The binder covers a patch of helix and loop on an acyl carrier protein from Actinomycetes, where exposed hydrophobic side chains are bordered by charged ones. It is a 69-residue minibinder of two helices.

Target sequence: MRELTQQVAELVARNARAGTGDDGADLDTPLRDRGVDSLTVAGVIVDIERTFGVRFPAALITADTFTSVRSVAAAVEELTRREQDA

Starting binder: MSEEELRRRAKREALYRRYREARKAYQRILEDLRRQAEEGDEDAKEAYEFILKALKKGRREFLRELEEI

The predicted pose of the binder on its target:
Amino acid sequence: MRELTQQVAELVARNARAGTGDDGADLDTPLRDRGVDSLTVAGVIVDIERTFGVRFPAALITADTFTSVRSVAAAVEELTRREQDA
Amino acid sequence: MSEEELRRRAKREALYRRYREARKAYQRILEDLRRQAEEGDEDAKEAYEFILKALKKGRREFLRELEEI
Repeated sequence: MRELTQQVAELVARNARAGTGDDGADLDTPLRDRGVDSLTVAGVIVDIERTFGVRFPAALITADTFTSVRSVAAAVEELTRREQDA
Repeated sequence: MSEEELRRRAKREALYRRYREARKAYQRILEDLRRQAEEGDEDAKEAYEFILKALKKGRREFLRELEEI
């Protein structure tokens, strides 16, 4: 959780608009408040799939999943767990 | 060229770059979801609508931001 969550936070920051202050931002801060707007959400998805070697299933491509770093990290954790068990 | 003009030019170039990259990611995802939805996947149908809505909103925000530069 901690390492994966940190990686997700870094991916979100990489896709965020420049100049967004995220020191002290927590896992529950809405992604749009971290500088991830409608334009950048797909970049986050692609970066996650590339970084973790997974593919987001359609069922997880929802607004709930992309609410915060916490929700994204939970989805990625589930996907990587499924890859290890396969 | 003034420092202000150089800064404005760099902001426009960065915005276009982000838009082009985002559009590529969106198009790939939409294509995959569209195929799955055509096969009857209800989750893919809902995901397609979510992604398409996000892309349309993002394009409008990009154009608005570009005008403000």

All structures and binding effects described here are computed by a model, not measured. Each step introduces mutations into the template, the best design so far, and is compared with it.

Step 1 introduces A25I+R28F into the first helix, and the variant's predicted affinity is on par with the template's. Binder A25 rests on target A42 and V46, whereas isoleucine keeps only A42. Phenylalanine gives up both the salt bridge from binder R28 to target E49 and its proximity to the like-charged target R55, changes that may offset each other. The template stays.

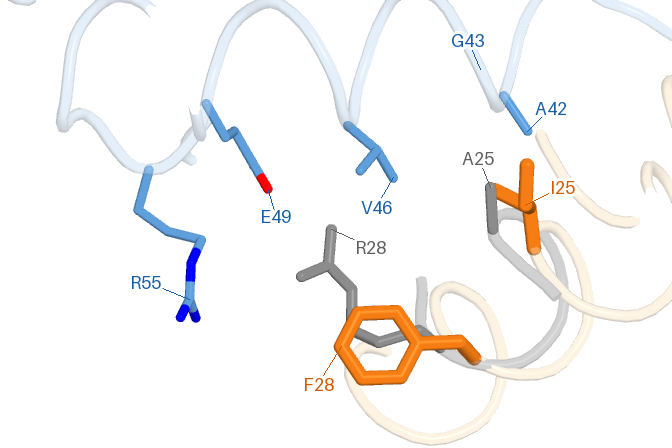
A25I+R28F near target A42, V46, E49 and R55, with old side chains gray, new ones orange and target residues blue. The close-ups each come from a single predicted structure, whose polar contacts are dashed; the discussion ignores those that don't recur across predictions.

Step 2, D32Y+L33K+D43G+F50M, is predicted to weaken affinity severely and is discarded. In the template, binder D32 pairs with target R55, while binder L33, D43 and F50 together cover target A58, A59 and I61 to A63. The variant cannot be placed reliably on the target. A lysine on this largely nonpolar surface and the loss of an aromatic ring are plausible causes, but neither is tested alone.

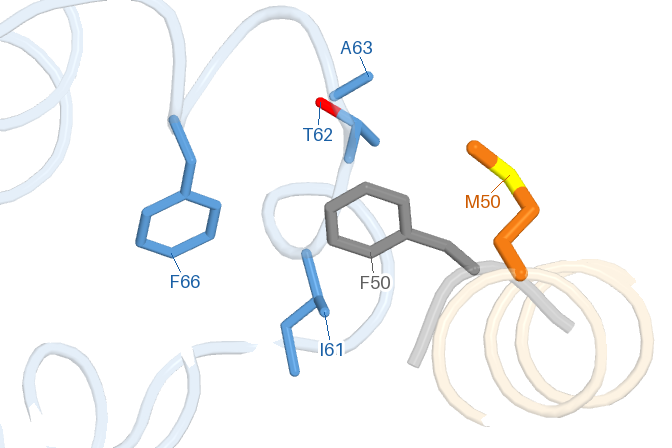
F50M by target I61, T62, A63 and F66, with the variant laid onto the template's pose.

The E65M variant of step 3 should, by computation, bind about as well as the template, which is retained. The second-helix glutamate forms a salt bridge with target R17, whereas methionine only grazes target D37 and L39. That bridge appears dispensable here.

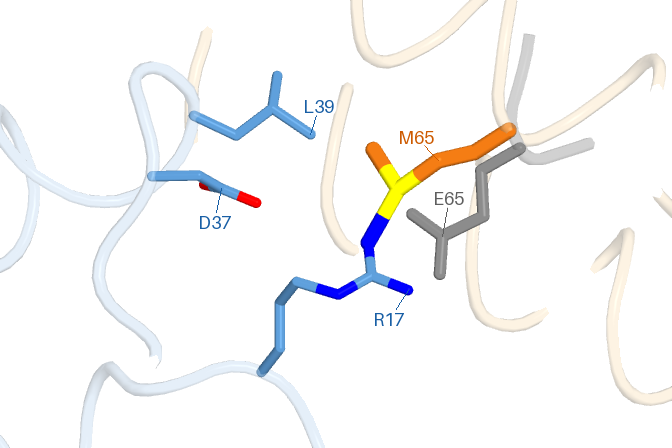
E65M beside target R17, D37 and L39.

In step 4, the modelled effect of R18P+R28A on binding is neutral. Binder R18 no longer lies against target R17, binder R28 again loses target E49, and neither replacement makes a lasting contact. Both arginines seem to contribute little net benefit, and the template is unchanged.

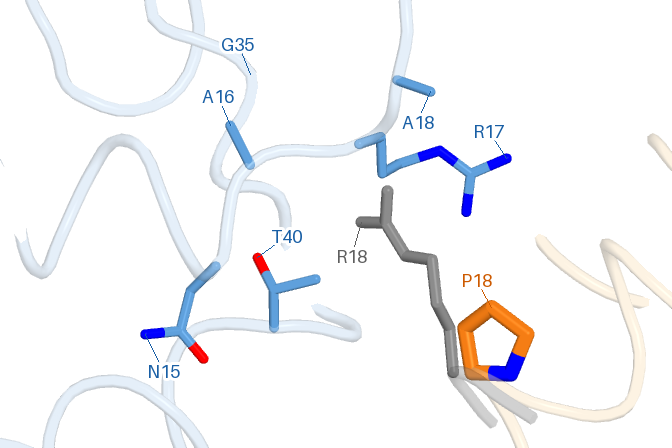
R18P near target N15, A16 and R17.

For step 5, D43Q+A47M is computed to be very harmful, leaving no dependable bound structure, and is dropped. In the second helix, binder D43 sits against target A58 and A59, and binder A47 against target A58 and I61. Longer side chains may not fit so close to this loop, although the two effects cannot be separated.

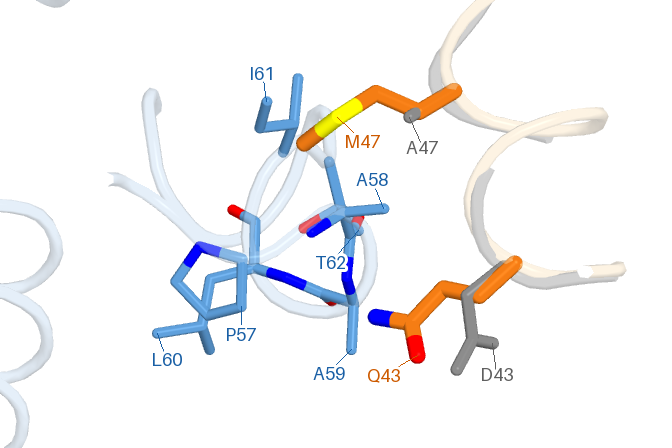
D43Q+A47M by target P57 to T62, with the variant laid onto the template's pose.

In step 6, L33F is predicted to be binding-neutral and is not kept. The ring preserves the leucine's contacts with target A58 and I61 and adds P57. Binder Y26 gains a hydrogen bond to the backbone of target A42, but binder A25 and I29 lose that residue, so gains and losses may cancel.

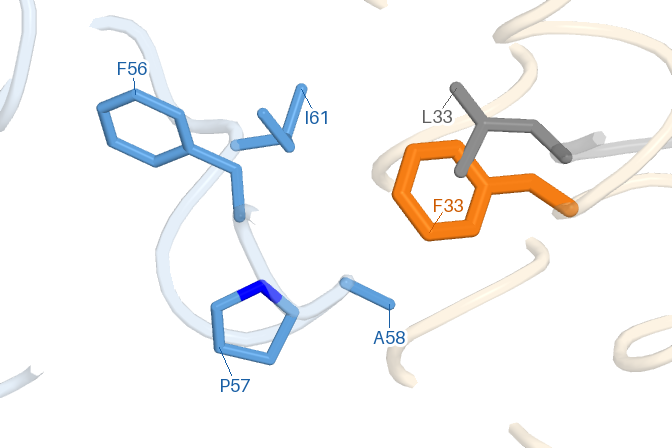
L33F against target P57, A58 and I61.

Step 7 makes E61I, and in silico affinity improves. The glutamate, in the second helix, sits near the like-charged target D37, whereas isoleucine packs against both D37 and L39. Removing a repulsion while covering an exposed leucine probably explains the gain. Binder Y26 also shifts its packing from target L39 to S38. This variant becomes the template.

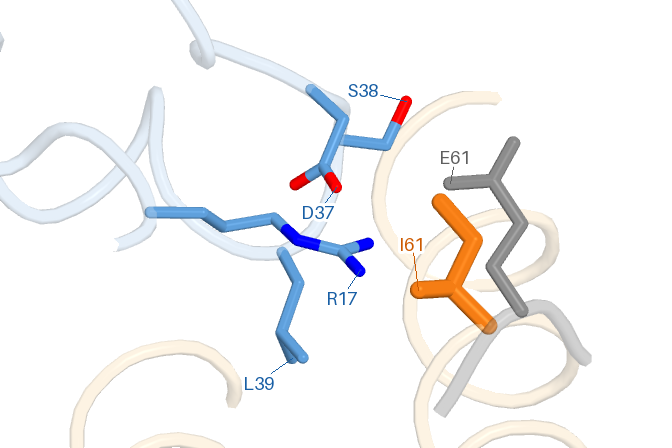
E61I beside target D37, S38 and L39.

Step 8, E21K+E46R+K57E+G58A, also improves predicted affinity and is carried forward. Binder K21 forms a salt bridge with target D47, where the glutamate had no stable partner. Binder A58 settles onto target S38 and L39, which glycine only brushed, and alanine generally favors a helix. Binder position 57 keeps touching target S38, position 46 still has no persistent contact, and binder D32 loses its bridge to target R55. No single mutation can be credited.

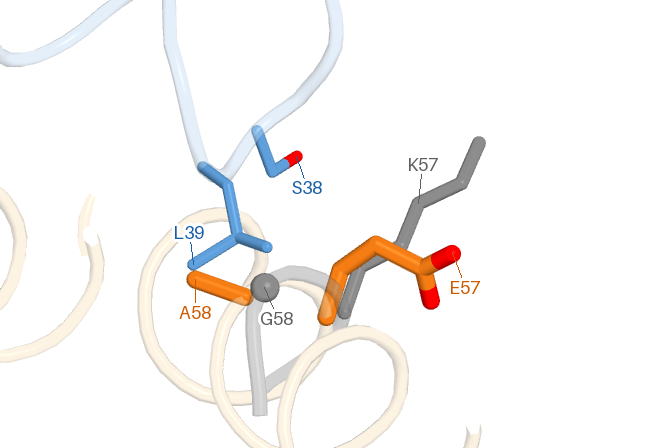
G58A and K57E beside target S38 and L39.

The A25D+L33V variant of step 9 is expected to bind more tightly and becomes the template. In the first helix, aspartate reaches target V46 as well as A42, and binder I29 regains A42. Valine retreats from target A58 and hardly reaches I61. The smaller residue may let the helix seat differently, but the contacts do not clearly explain the gain or assign it to either mutation.

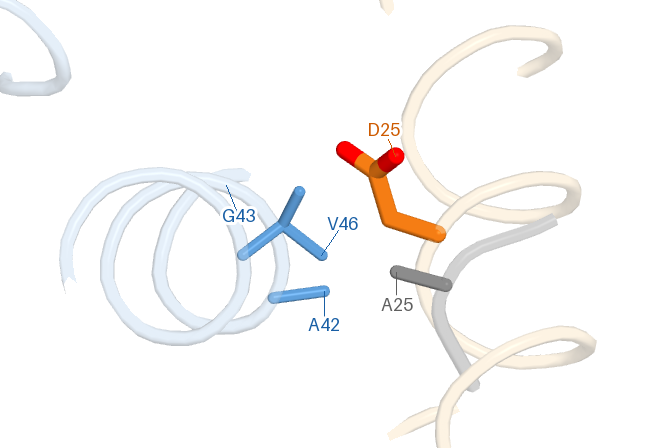
D25, introduced by A25D, against target A42, G43 and V46.

In step 10, the computed effect of I51M is strongly negative, and the template stays. Both side chains touch target I61 from the second helix. However, binder D25 loses target A42, and binder Y26 loses its hydrogen bond to the backbone of target S38. The branched isoleucine may hold the helices in register in a way that flexible methionine does not.

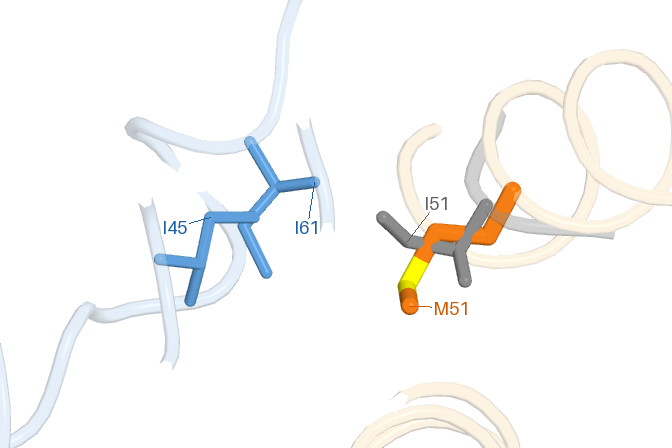
I51M near target I45 and I61.

For step 11, R18A+Y26V+R46L+E57S is predicted to be very harmful and is rejected, with no trustworthy placement on the target. In the template, binder Y26 hydrogen-bonds to the backbone of target S38 and packs against S38, V41 and A42, a role valine is too short and nonpolar to fill. Its loss is a likely cause. However, binder R46, which by now hydrogen-bonds to the backbone of target A58, and binder E57, on target S38, are also replaced.

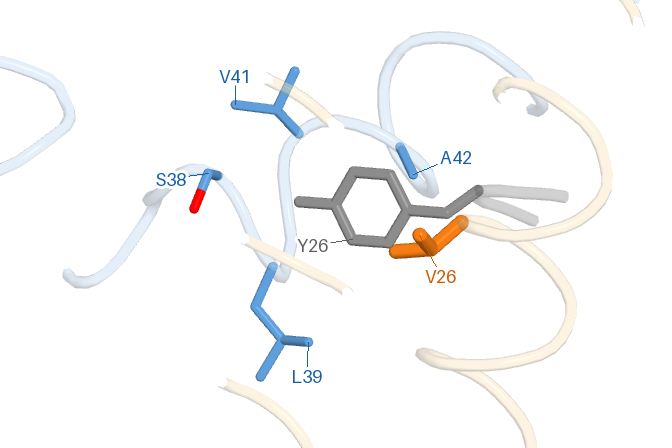
Y26V facing target S38, L39, V41 and A42.

In step 12, A54M is binding-neutral in the model and is not kept. The second-helix alanine just grazes target S38, while methionine lies against S38 and V41. There seems to be room here, but filling it brings no predicted reward.

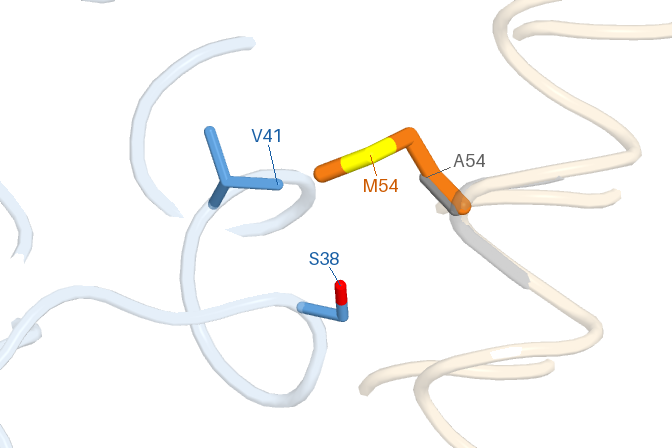
A54M beside target S38 and V41.

Step 13 makes A22M, and modelled affinity declines, so the template is retained. Methionine still touches target L39, but on the same helix binder Y19 loses L39 and binder Y26 stops packing against target S38 and V41. The added bulk probably pushes these neighbors away.

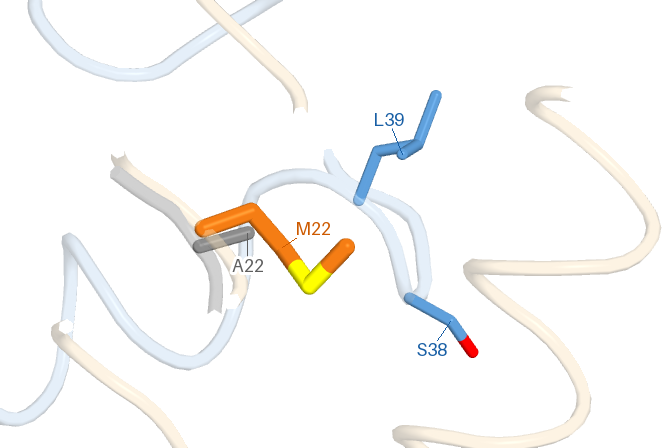
A22M next to target S38 and L39.

Step 14, A22V+D25E+E57D+E65Q, is predicted to weaken affinity sharply and is discarded. Valine keeps target L39, but binder Y19 again loses it, consistent with crowding at binder position 22. Binder E25 keeps target V46 but not A42, the shorter binder D57 scarcely reaches target S38, and binder Q65 lacks the bridge to target R17. Any of these may contribute.

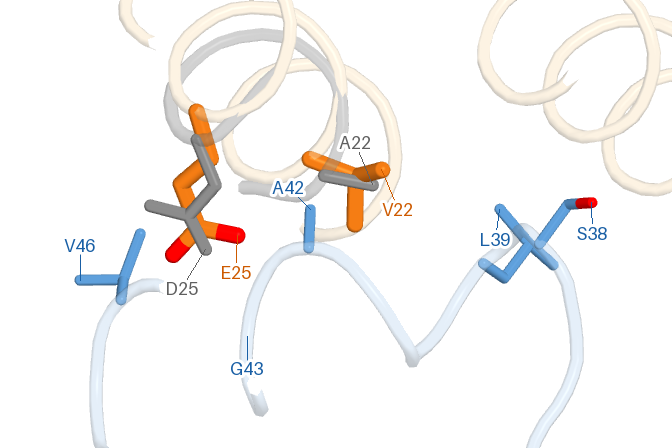
D25E and A22V facing target L39, A42 and V46.

The D25F+D41S+K53R+R60E variant of step 15 is expected to bind far less tightly and is dropped. Phenylalanine extends beyond target A42 and V46 to I45 and I61, yet binder A22 loses target L39 and binder Y26 loses target V41. The ring may wedge the first helix out of place. The other new residues make no stable target contact, though they could affect the binder's fold or charge.

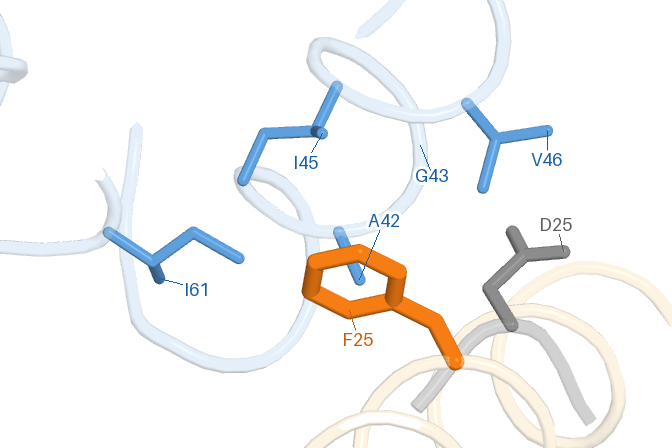
D25F among target A42, I45, V46 and I61.

In step 16, the predicted effect of L55K is positive, and the variant becomes the template. Neither side chain at this second-helix position holds a contact with the target, and binder Y26 loses target V41. The contacts do not explain the gain, though lysine may suit solvent exposure better than leucine.

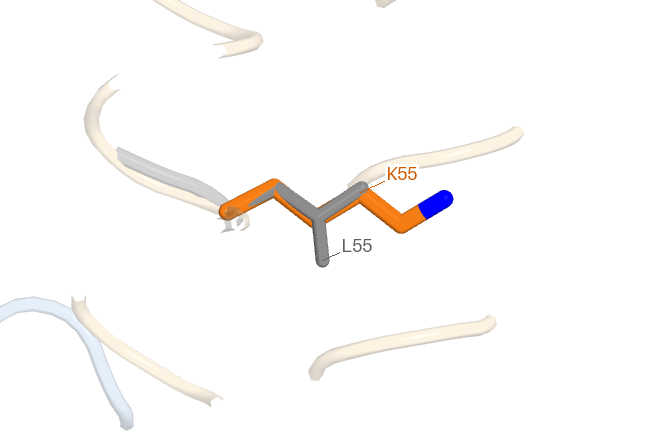
L55K, with no target residue close enough to be drawn.

For step 17, Y19D+K21R+A58I+E65N is computed to be very harmful, and the template stays. Binder D19 nearly loses the tyrosine's contact with target L39, and binder I58, despite its size, only skims target S38 and L39. Binder R21 pairs with target D47 but approaches the like-charged R50, while binder N65 gives up the bridge to target R17. Poorer coverage of target L39 is a plausible cause, though it is not isolated.

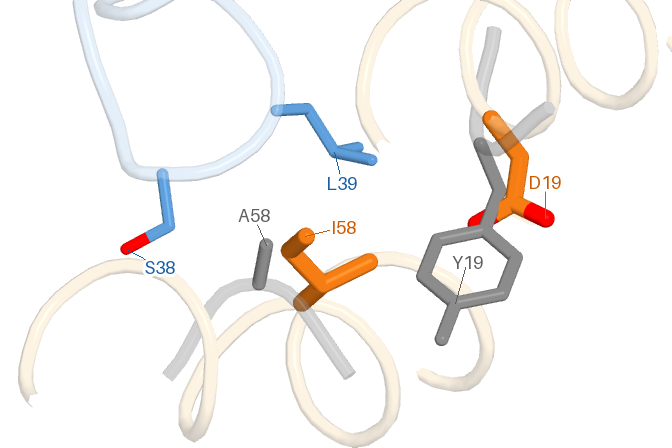
A58I and Y19D around target S38 and L39.

The best design is the template from step 16, carrying E21K+A25D+L33V+E46R+L55K+K57E+G58A+E61I. It is predicted to bind far better than the starting binder, with a confidently modelled interface.

Final binder: MSEEELRRRAKREALYRRYRKARKDYQRILEDVRRQAEEGDEDAKRAYEFILKAKKEARRIFLRELEEI

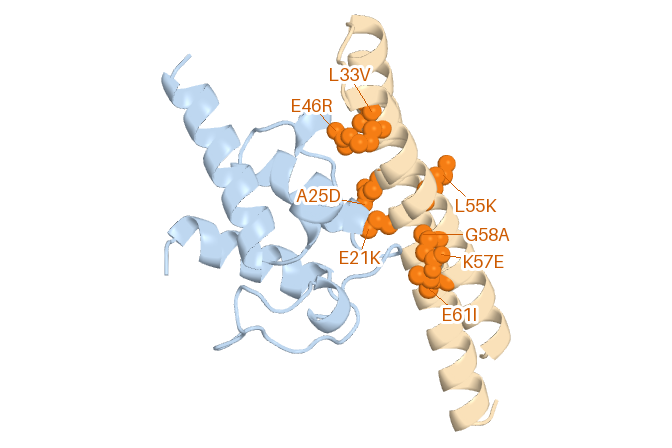
The final complex, with the target pale blue, the binder pale orange and the side chains that differ from the start as orange spheres.

The predictions favor close, largely nonpolar coverage of target S38 and L39. On the binder, this means aromatic Y19, small A22 and A58, hydrophobic I61 in place of an acid near target D37, and Y26 with its backbone hydrogen bond. Binder D25 and I29 cover target A42 and V46. Short D43 and A47, aromatic F50 and branched I51 meet the target stretch from A58 to A63, where binder Q36 adds backbone hydrogen bonds. Many of these preferences rest on combined mutations or on contacts alone.

The salt bridges from binder positions 28 and 65 appear optional, and lysine is preferred to leucine at position 55. The predictions most directly disfavor methionine at binder positions 22 and 51. Less certainly, they argue against enlarging positions 43, 47 and 58, placing a ring at 25, or removing the rings at 19, 26 and 50.